# Side-chain replacements in a minibinder against a PemK-like protein

A surface that mixes nonpolar side chains with amides and exposed backbone poses a double problem: a binder must cover the nonpolar groups while compensating the polar ones for the water they lose. The target here, a PemK-like protein from *Mucilaginibacter angelicae*, offers such a surface, built largely from loops.

Target sequence: MPYQRGDVIELPFLIPGKNKTEVHPAIIISNDMVYENEGIYICVMVTHSDLHEYFAFDLTPDMFVSSRNIPEGKTKAHLIAYVLENQIISNSNTKKNKMKAVYVDKLVHFISDTVLLED

Starting binder, a 68-residue minibinder: DAARAAFRKAYEFAKERKPGLMTEEQFEDLADIYLKKGMSAEEFAEILSHEAQQQGGYDFYEEWLRSQ

Predicted complex (target, then binder):
């Protein structure tokens, strides 16, 4: 399995209403069972956009294992994608970073509370 | 070149099955990214099928493989 929960990846996204493809960072939130059974990763997009701030989960350096290559921007909890391994364009040897597991848990709870649960 | 022509063939196949999948400019940008990465047309077709599914289309990847 080339990527793990919490890994910061980059991939192209097709943005609605735009003519161009944009490359954005994303954070893998899915566990090993998803990859082992389906060959995909579930991730949340990181963007600089101020739109839909209600869904924003702020990123701080203490959330990441490395002080280098901190993704710029905020996660947008509603921008969840499931992606094929070969869609990922980041070079894992040169731009490695990872969100710490406790913060991935907090991000997952934020997604649940903000996007998925109605109460 | 031949690699880009193969990518366009995959894109035309995908567009026929999921109209409005992406704009021509989006296709060109995506092809630039993945050709630079050394991606094969087979891998690109899989990505196109995946994208089409996310937009409410169906999985045409096996259909693509049989057409080759």
């Amino acid at each position: 399995m080339p990527y793990q929960r919490g890994d910061v990846i980059e991939l192209p996204f097709l943005i609605p209403g735009k003519n161009k493809t944009e490359v954005h960072p994303a954070i893998i939130i899915s566990n090993d069972m998803v990859y082992e059974n389906e060959g995909i990763y579930i991730c949340v997009m990181v963007t600089h956009s101020d739109l839909h701030e209600y869904f924003a989960f702020d990123l701080t350096p203490d959330m990441f294992v490395s002080s280098r290559n901190i993704p710029e921007g905020k996660t947008k909890a509603h921008l969840i994608a499931y992606v094929l391994e070969n869609q990922i364009i980041s070079n894992s040897n040169t731009k490695k970073n990872k969100m710490k597991a406790v913060y991935v848990d907090k991000l997952v709870h934020f997604i649940s509370d903000t996007v998925l649960l109605e109460d | 070149d031949a690699a880009r022509a193969a990518f366009r063939k995959a894109y035309e196949f995908a567009k026929e099955r999921k109209p409005g999948l992406m704009t021509e400019e989006q296709f060109e940008d995506l092809a630039d990214i993945y050709l630079k990465k050394g991606m094969s047309a087979e891998e690109f077709a899989e990505i196109l099928s995946h994208e089409a599914q996310q937009q409410g289309g169906y999985d045409f990847y096996e259909e693509w493989l049989r057409s080759q």

All structures are computed, and the effect of every replacement is inferred from prediction rather than measured.

In the starting model, the binder's second helix runs from the target's N19–T21 loop across P12 to I89, while its third helix lies against target Y82, L84, N86 and Q87. Each variant is made from, and compared with, the best design so far, called the incumbent. Replacements always refer to binder positions.

## K37→D/E43→T/H50→F

Binder K37, in the second helix, rests on target I89. In the third helix, E43 grazes target N86, and H50 lies against target Y82 and L84, hydrogen-bonding to the Y82 backbone and Q87.

Predicted binding improves, and the variant becomes the incumbent. D37 retains target I89 and adds hydrogen bonds to N91 and the S90 and N91 backbone. T43 settles against target N86, while F50 trades histidine's hydrogen bonds for packing across target Y82, V83, L84 and Q87. Elsewhere, binder I33 reaches target V23, although T23, M39 and E46 lose contacts. A phenyl ring plausibly suits this largely nonpolar patch, but no single replacement can claim the gain.

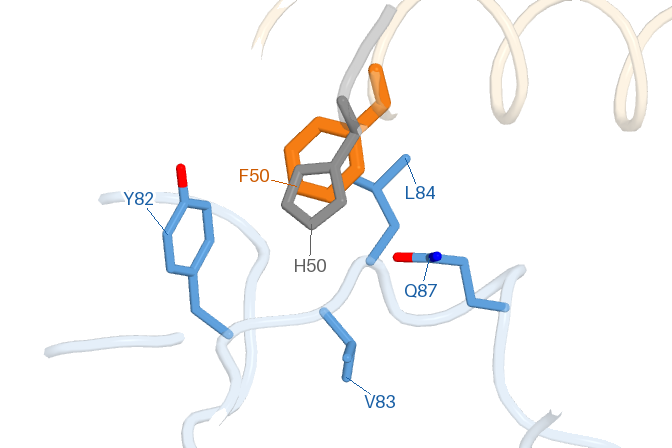
H50→F beside target Y82, V83, L84 and Q87, with the old side chain gray, the new one orange and target residues blue. Throughout, dashed lines are the polar contacts of just the one model drawn; only those that persist from model to model count as bonds in the text.

## Y34→E/M39→S/F50→N

Binder Y34 contacts target P12 and Q87 and hydrogen-bonds to the Q87 backbone. M39, in a loop, skims target N86, and F50 covers the target's Y82–L84 patch.

The variant is predicted to associate far less readily than the incumbent, and no reliable pose emerges. Exchanging two aromatic rings for smaller polar groups probably removes much of the buried nonpolar surface.

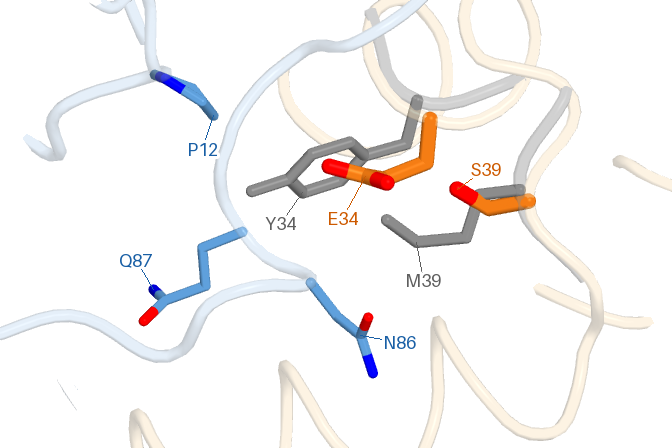
Y34→E/M39→S laid onto the earlier pose, with target P12, N86 and Q87.

## E25→N/T43→L

Binder E25, early in the second helix, hydrogen-bonds to target N19 and forms a salt bridge with K20. T43 sits against target N86.

The modelled complex is likely much looser, and its geometry is uncertain. Asparagine cannot keep the salt bridge, and leucine puts nonpolar bulk beside an amide; either could contribute.

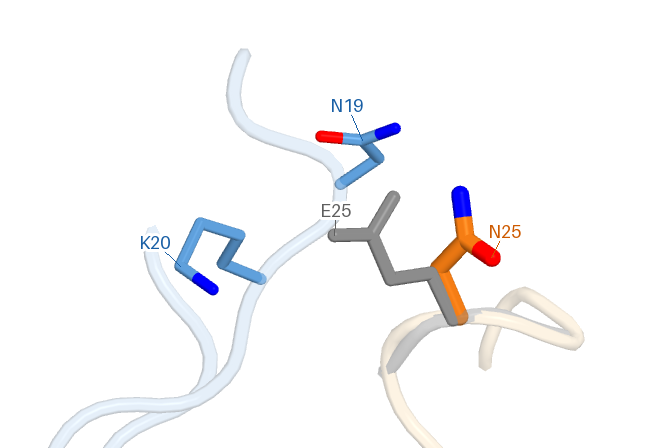
E25→N laid onto the earlier pose, with target N19 and K20.

## A3→L/E24→D

Neither A3, in the binder's first helix, nor E24, in its second, makes steady contact with the target.

The pair enhances predicted affinity and is carried forward. Both new residues also stay clear of the target, although binder Q54 regains the hydrogen bond to the target's Y82 backbone seen at the start. An indirect effect on the binder's helices is conceivable, but the contacts offer no clear explanation.

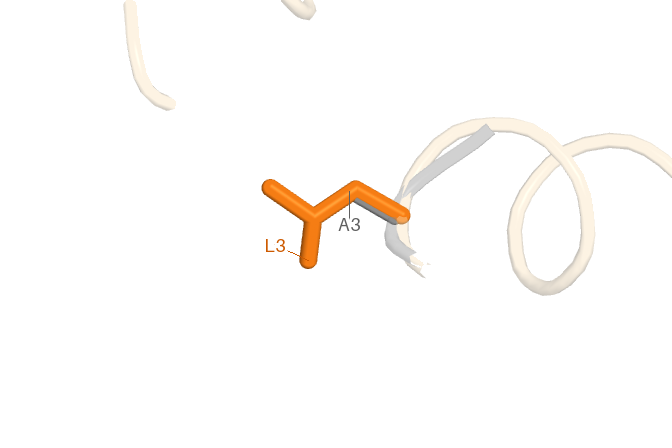
A3→L, with no target residue near enough to draw.

## E25→N/Q26→A

Binder E25 hydrogen-bonds to target N19. Its neighbor Q26 lies against target L14, N19 and K20, donating a hydrogen bond to the K18 backbone and bonding through its own backbone to T21.

The variant falls far short of the incumbent in predicted binding and cannot be placed with confidence. Alanine has neither glutamine's reach nor its amide, which probably weakens the hold on this loop, though E25→N may share the responsibility.

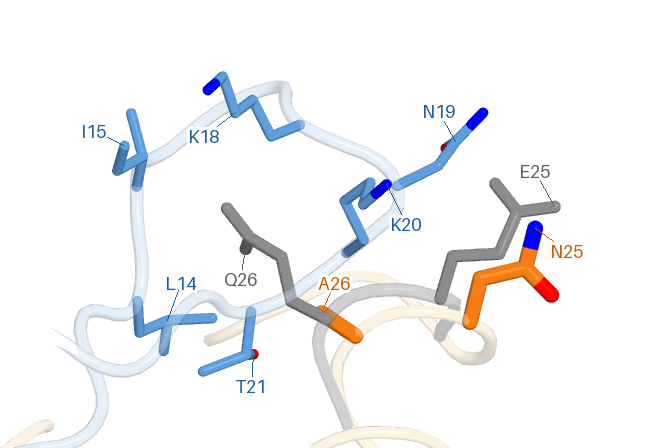
Q26→A/E25→N beside target L14, I15 and K18–T21.

## I33→V/F50→I

Binder I33 nestles among target P12, V23 and I89, while F50 spans target Y82–L84 and Q87.

Predicted binding deteriorates sharply, leaving no dependable pose. Both replacements remain hydrophobic but are smaller, suggesting that nonpolar character alone is insufficient at one or both positions.

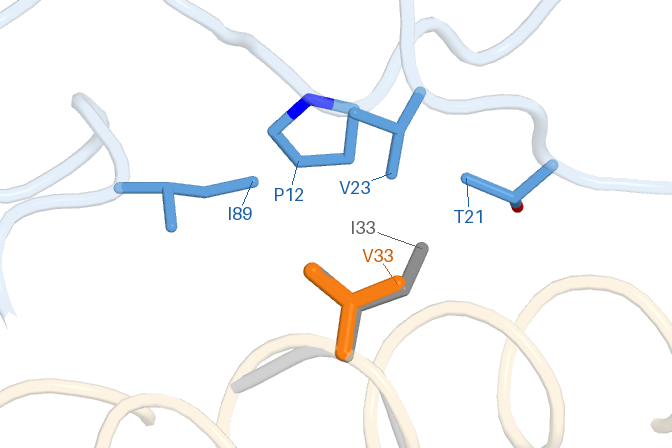
I33→V among target P12, T21, V23 and I89.

## I33→L/E46→Q

Binder I33 occupies the target's P12/V23/I89 cluster, and E46, in the third helix, only brushes target N86.

Association is expected to be far weaker than for the incumbent, and the pose is unresolved. Leucine preserves isoleucine's volume but shifts its branch point, so shape may matter here. The lost charge at position 46 is another possible cause.

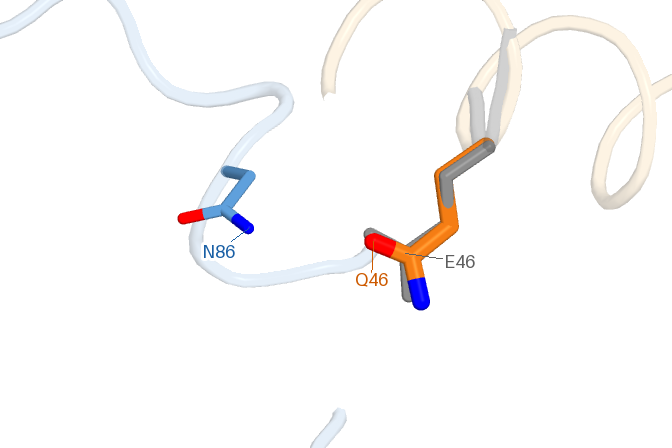
E46→Q laid onto the earlier pose, with target N86.

## L21→R/D29→T/F50→I

Binder L21, in a loop, makes glancing contact with target L14. D29 lies against target T21 and hydrogen-bonds to its backbone, and F50 covers target Y82–L84 and Q87.

The predicted complex is much looser, with no trustworthy arrangement. F50→I again accompanies a large loss, consistent with a preference for a broad ring, although the new arginine and the altered partner for target T21 confound the comparison.

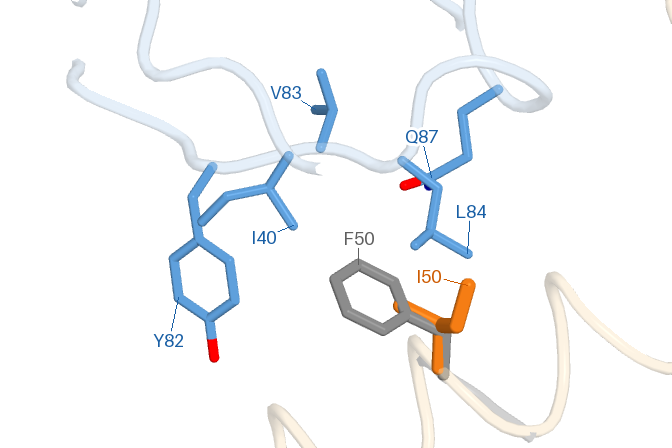
F50→I laid onto the earlier pose, with target I40, Y82, V83, L84 and Q87.

## I47→K/Q54→N

Along the binder's third helix, I47 rests on target N86 and Q87, while Q54 touches target Y82 and hydrogen-bonds to its backbone.

These replacements greatly reduce predicted affinity, and the binder finds no convincing position. Lysine may bring a charge into a sheltered spot, and the shorter asparagine may fail to reach the target backbone.

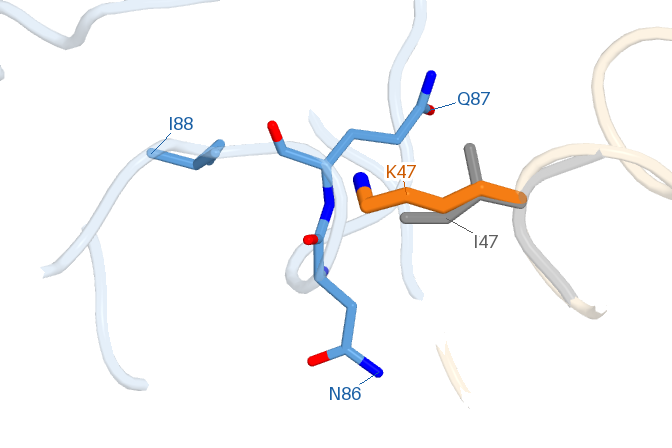
I47→K laid onto the earlier pose, with target N86, Q87 and I88.

## Q26→M/D37→Y/E51→L

Binder Q26 engages the target's K18–T21 loop, D37 contacts target I89 and hydrogen-bonds to S90 and N91, and E51 lightly touches target L14.

The variant greatly underperforms the incumbent in the prediction, which yields no credible pose. Methionine approximates glutamine's length but cannot donate its side-chain hydrogen bond, and tyrosine may crowd the target's I89–N91 loop. Their effects cannot be separated from that of L51.

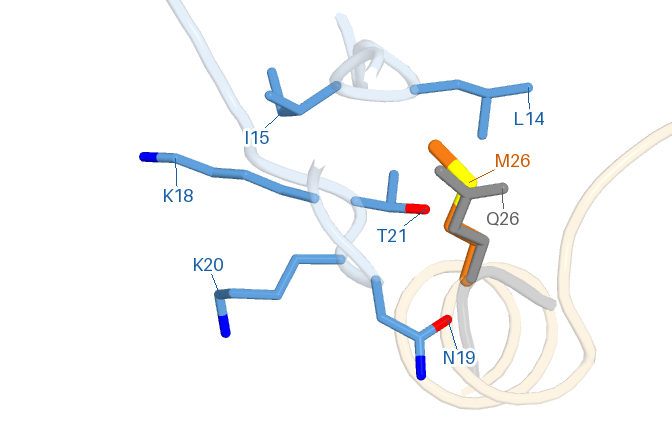
Q26→M laid onto the earlier pose, with target L14, I15 and K18–T21.

## E51→Q/Y58→E

Binder E51, in the third helix, has only marginal contact with target L14. Y58, in the following loop, has no steady target partner.

Computed binding improves, making this variant the incumbent. Q51 now grazes target Q87, while E58 stays off the interface. Removing a charge near the binding surface might make its burial less costly, but such sparse contacts do not explain the gain.

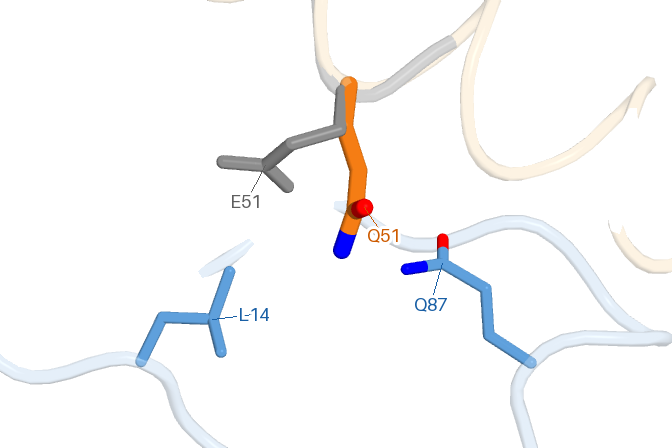
E51→Q near target L14 and Q87.

## E25→S/D37→I/I47→S

Binder E25 hydrogen-bonds to target N19, D37 engages target I89–N91, and I47 lies on target N86 and Q87.

The variant is predicted to associate far less readily. S25 bonds to the target's N19 backbone, I37 keeps only the I89 contact, and S47 exchanges its packing for a hydrogen bond to target Q87. Binder Q26 also loses its bond to target K18, and I33 parts from target P12. The new hydrogen bonds apparently cannot offset these scattered losses.

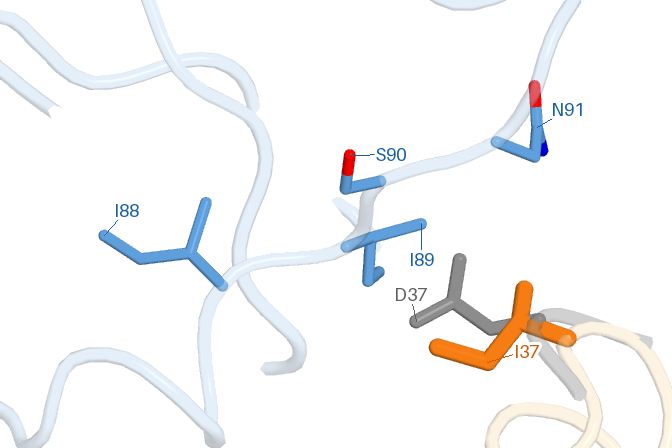
D37→I beside target I88, I89, S90 and N91.

## M22→R/Q26→R/D29→N

Binder M22, in a loop, skims target L14, while Q26 and D29 hydrogen-bond to the target backbone at K18 and T21, respectively.

The modelled complex is likely much looser, and no pose is well supported. Adding two arginines and removing a carboxylate makes this face more positive, which probably suits a target loop bearing K18 and K20 poorly.

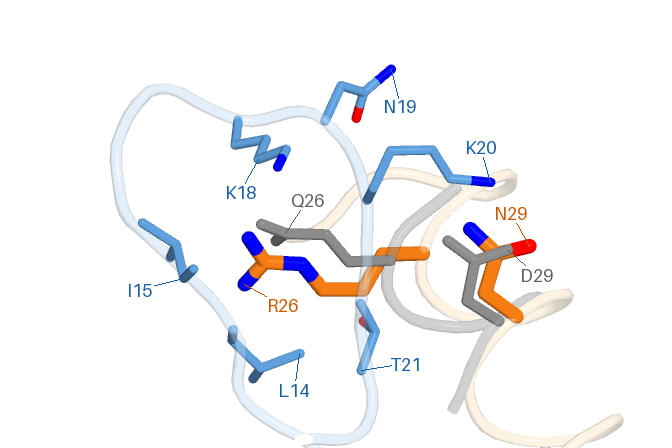
Q26→R/D29→N laid onto the earlier pose, with target L14, I15 and K18–T21.

## E25→V/Q26→N/I47→Y

Binder E25 and Q26 hold the target loop around N19, and I47 contacts target N86 and Q87.

The combination markedly lowers predicted affinity and leaves the binding mode in doubt. Valine has no side-chain hydrogen-bonding group, asparagine holds its amide on a shorter tether, and tyrosine may be too bulky. Any of these could account for the loss.

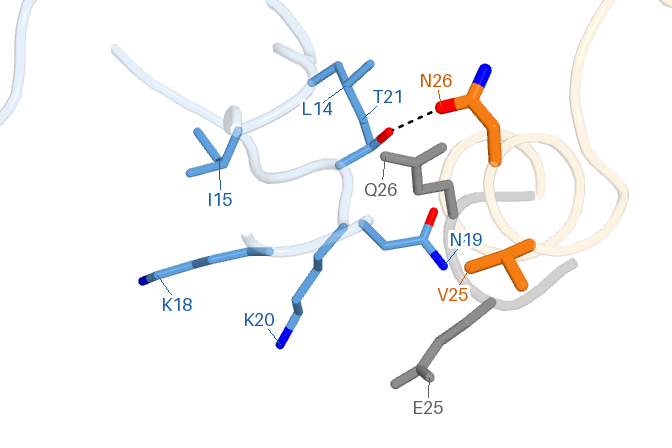
Q26→N/E25→V beside target L14, I15 and K18–T21.

## D29→Q/F50→N

Binder D29 touches target T21 and bonds to its backbone. In the present incumbent, F50 reaches target I40 as well as Y82, V83, L84 and Q87.

In predicted binding, the variant trails the incumbent by a wide margin. Q29 preserves the hydrogen bond to target T21, and Q26 gains one to the target's I15 backbone. N50, however, touches only target L84, and Q54 loses its bond to target Y82. The uncovered nonpolar patch is the likelier cause.

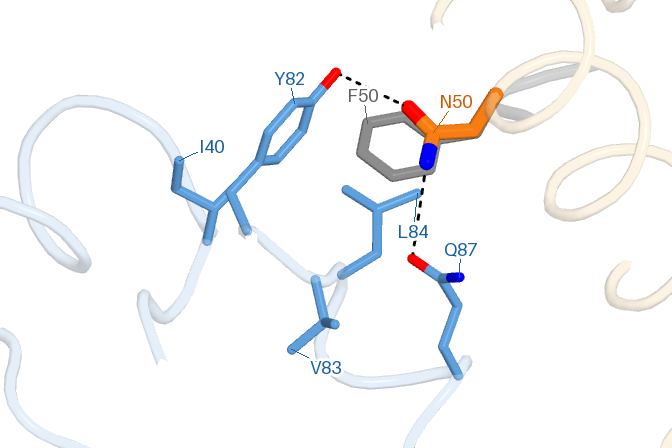
F50→N beside target I40, Y82, V83, L84 and Q87.

## T23→S/I47→V/F50→N

Binder T23, in the loop before the second helix, touches and hydrogen-bonds to target N19. I47 lies on target N86 and Q87, beside the patch covered by F50.

Predicted binding drops steeply. S23 keeps a bond to target N19, V47 retains both partners, and Q54 adds a bond to target Q87. N50 again contacts only target L84, strengthening the inference that a small amide cannot stand in for the ring.

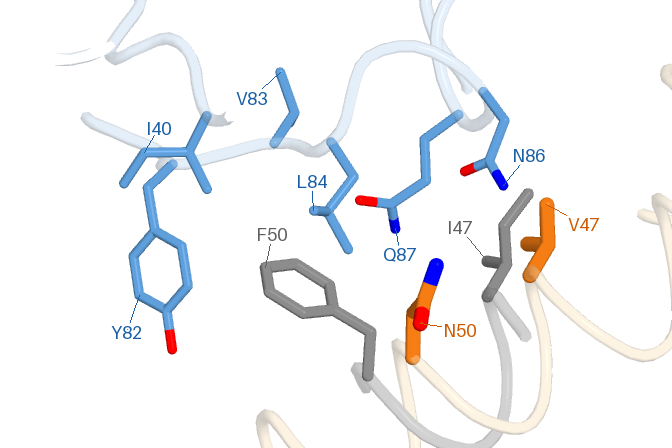
F50→N/I47→V with target I40, Y82–L84, N86 and Q87.

## E25→L/I33→V/Q54→F

Binder E25 hydrogen-bonds to target N19 and Q54 to the target's Y82 backbone, while I33 sits among target P12, V23 and I89.

The variant is expected to associate much less readily than the incumbent. L25 and F54 still touch their partners but lose the hydrogen bonds, and V33 keeps the same neighbors with a smaller side chain. Nonpolar contact seems a poor substitute for those bonds, although looser packing at position 33 may contribute.

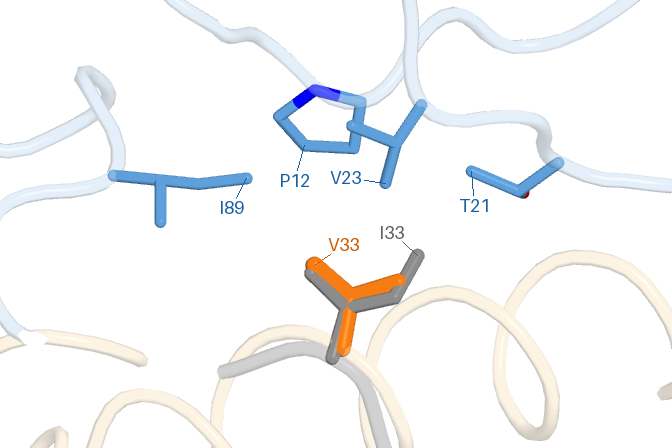
I33→V with target P12, T21, V23 and I89.

## D29→Q/D37→K

Binder D29 bonds to the target's T21 backbone. D37, which began as lysine, rests on target I89 and hydrogen-bonds to S90 and N91.

The predicted complex is about as tight as the incumbent's, and the incumbent stays. Q29 keeps the bond to target T21, whereas K37 retains only the I89 contact. Binder Q26 gains a bond to the target's I15 backbone, while I33 loses target P12 and E46 loses a bond to target N86. Unless the changes compensate for each other, the hydrogen bonds of D37 are dispensable. The apparent tolerance of Q29 also points to F50→N as the cause of the loss in D29→Q/F50→N.

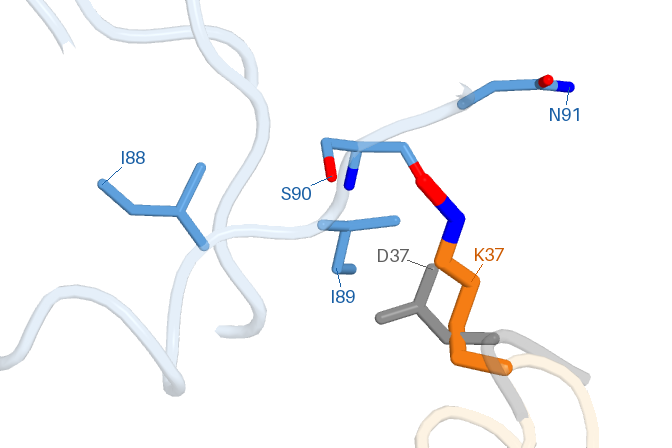
D37→K beside target I88, I89, S90 and N91.

## The resulting design and the preferences of the site

The best design carries A3→L/E24→D/K37→D/E43→T/H50→F/E51→Q/Y58→E. Its interface is modelled with confidence, and it is predicted to bind far better than the starting design.

Final sequence: DALRAAFRKAYEFAKERKPGLMTDEQFEDLADIYLKDGMSAETFAEILSFQAQQQGGEDFYEEWLRSQ

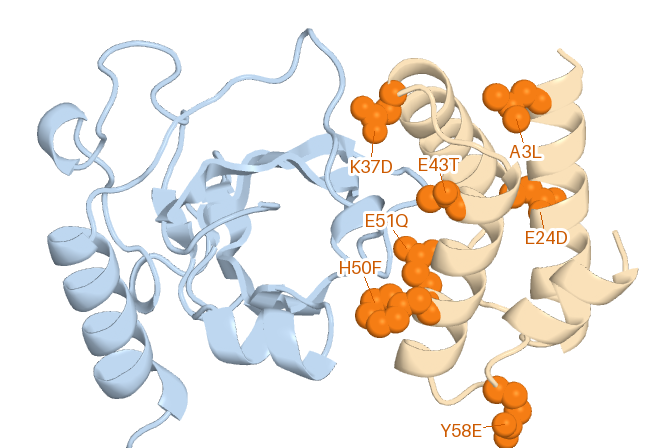
The final complex, with the target pale blue, the binder pale orange and side chains that differ from the start as orange spheres.

Because every variant combines replacements, the preference at each position remains an inference. The predictions favor a well-fitted nonpolar center on the binder: phenylalanine at 50 over target I40 and Y82–L84, isoleucine at 33 among target P12, V23 and I89, and isoleucine at 47 against target N86 and Q87. Binder Y34 adds a ring that also bonds to the target's Q87 backbone, and L30, never varied, covers target P12 and T21.

Around this center, they favor polar side chains with suitable reach. Binder T23, E25 and Q26 hold the target's K18–T21 loop, Q54 meets the target's Y82 backbone, and T43 and E46 attend target N86. Positions 29 and 37 appear more permissive, accepting glutamine and lysine together in place of their aspartates.

The predictions argue against shrinking or reshaping the central side chains, replacing the hydrogen-bonding groups at 25, 26 and 54 with nonpolar ones, and adding positive charge opposite the target's K18 and K20.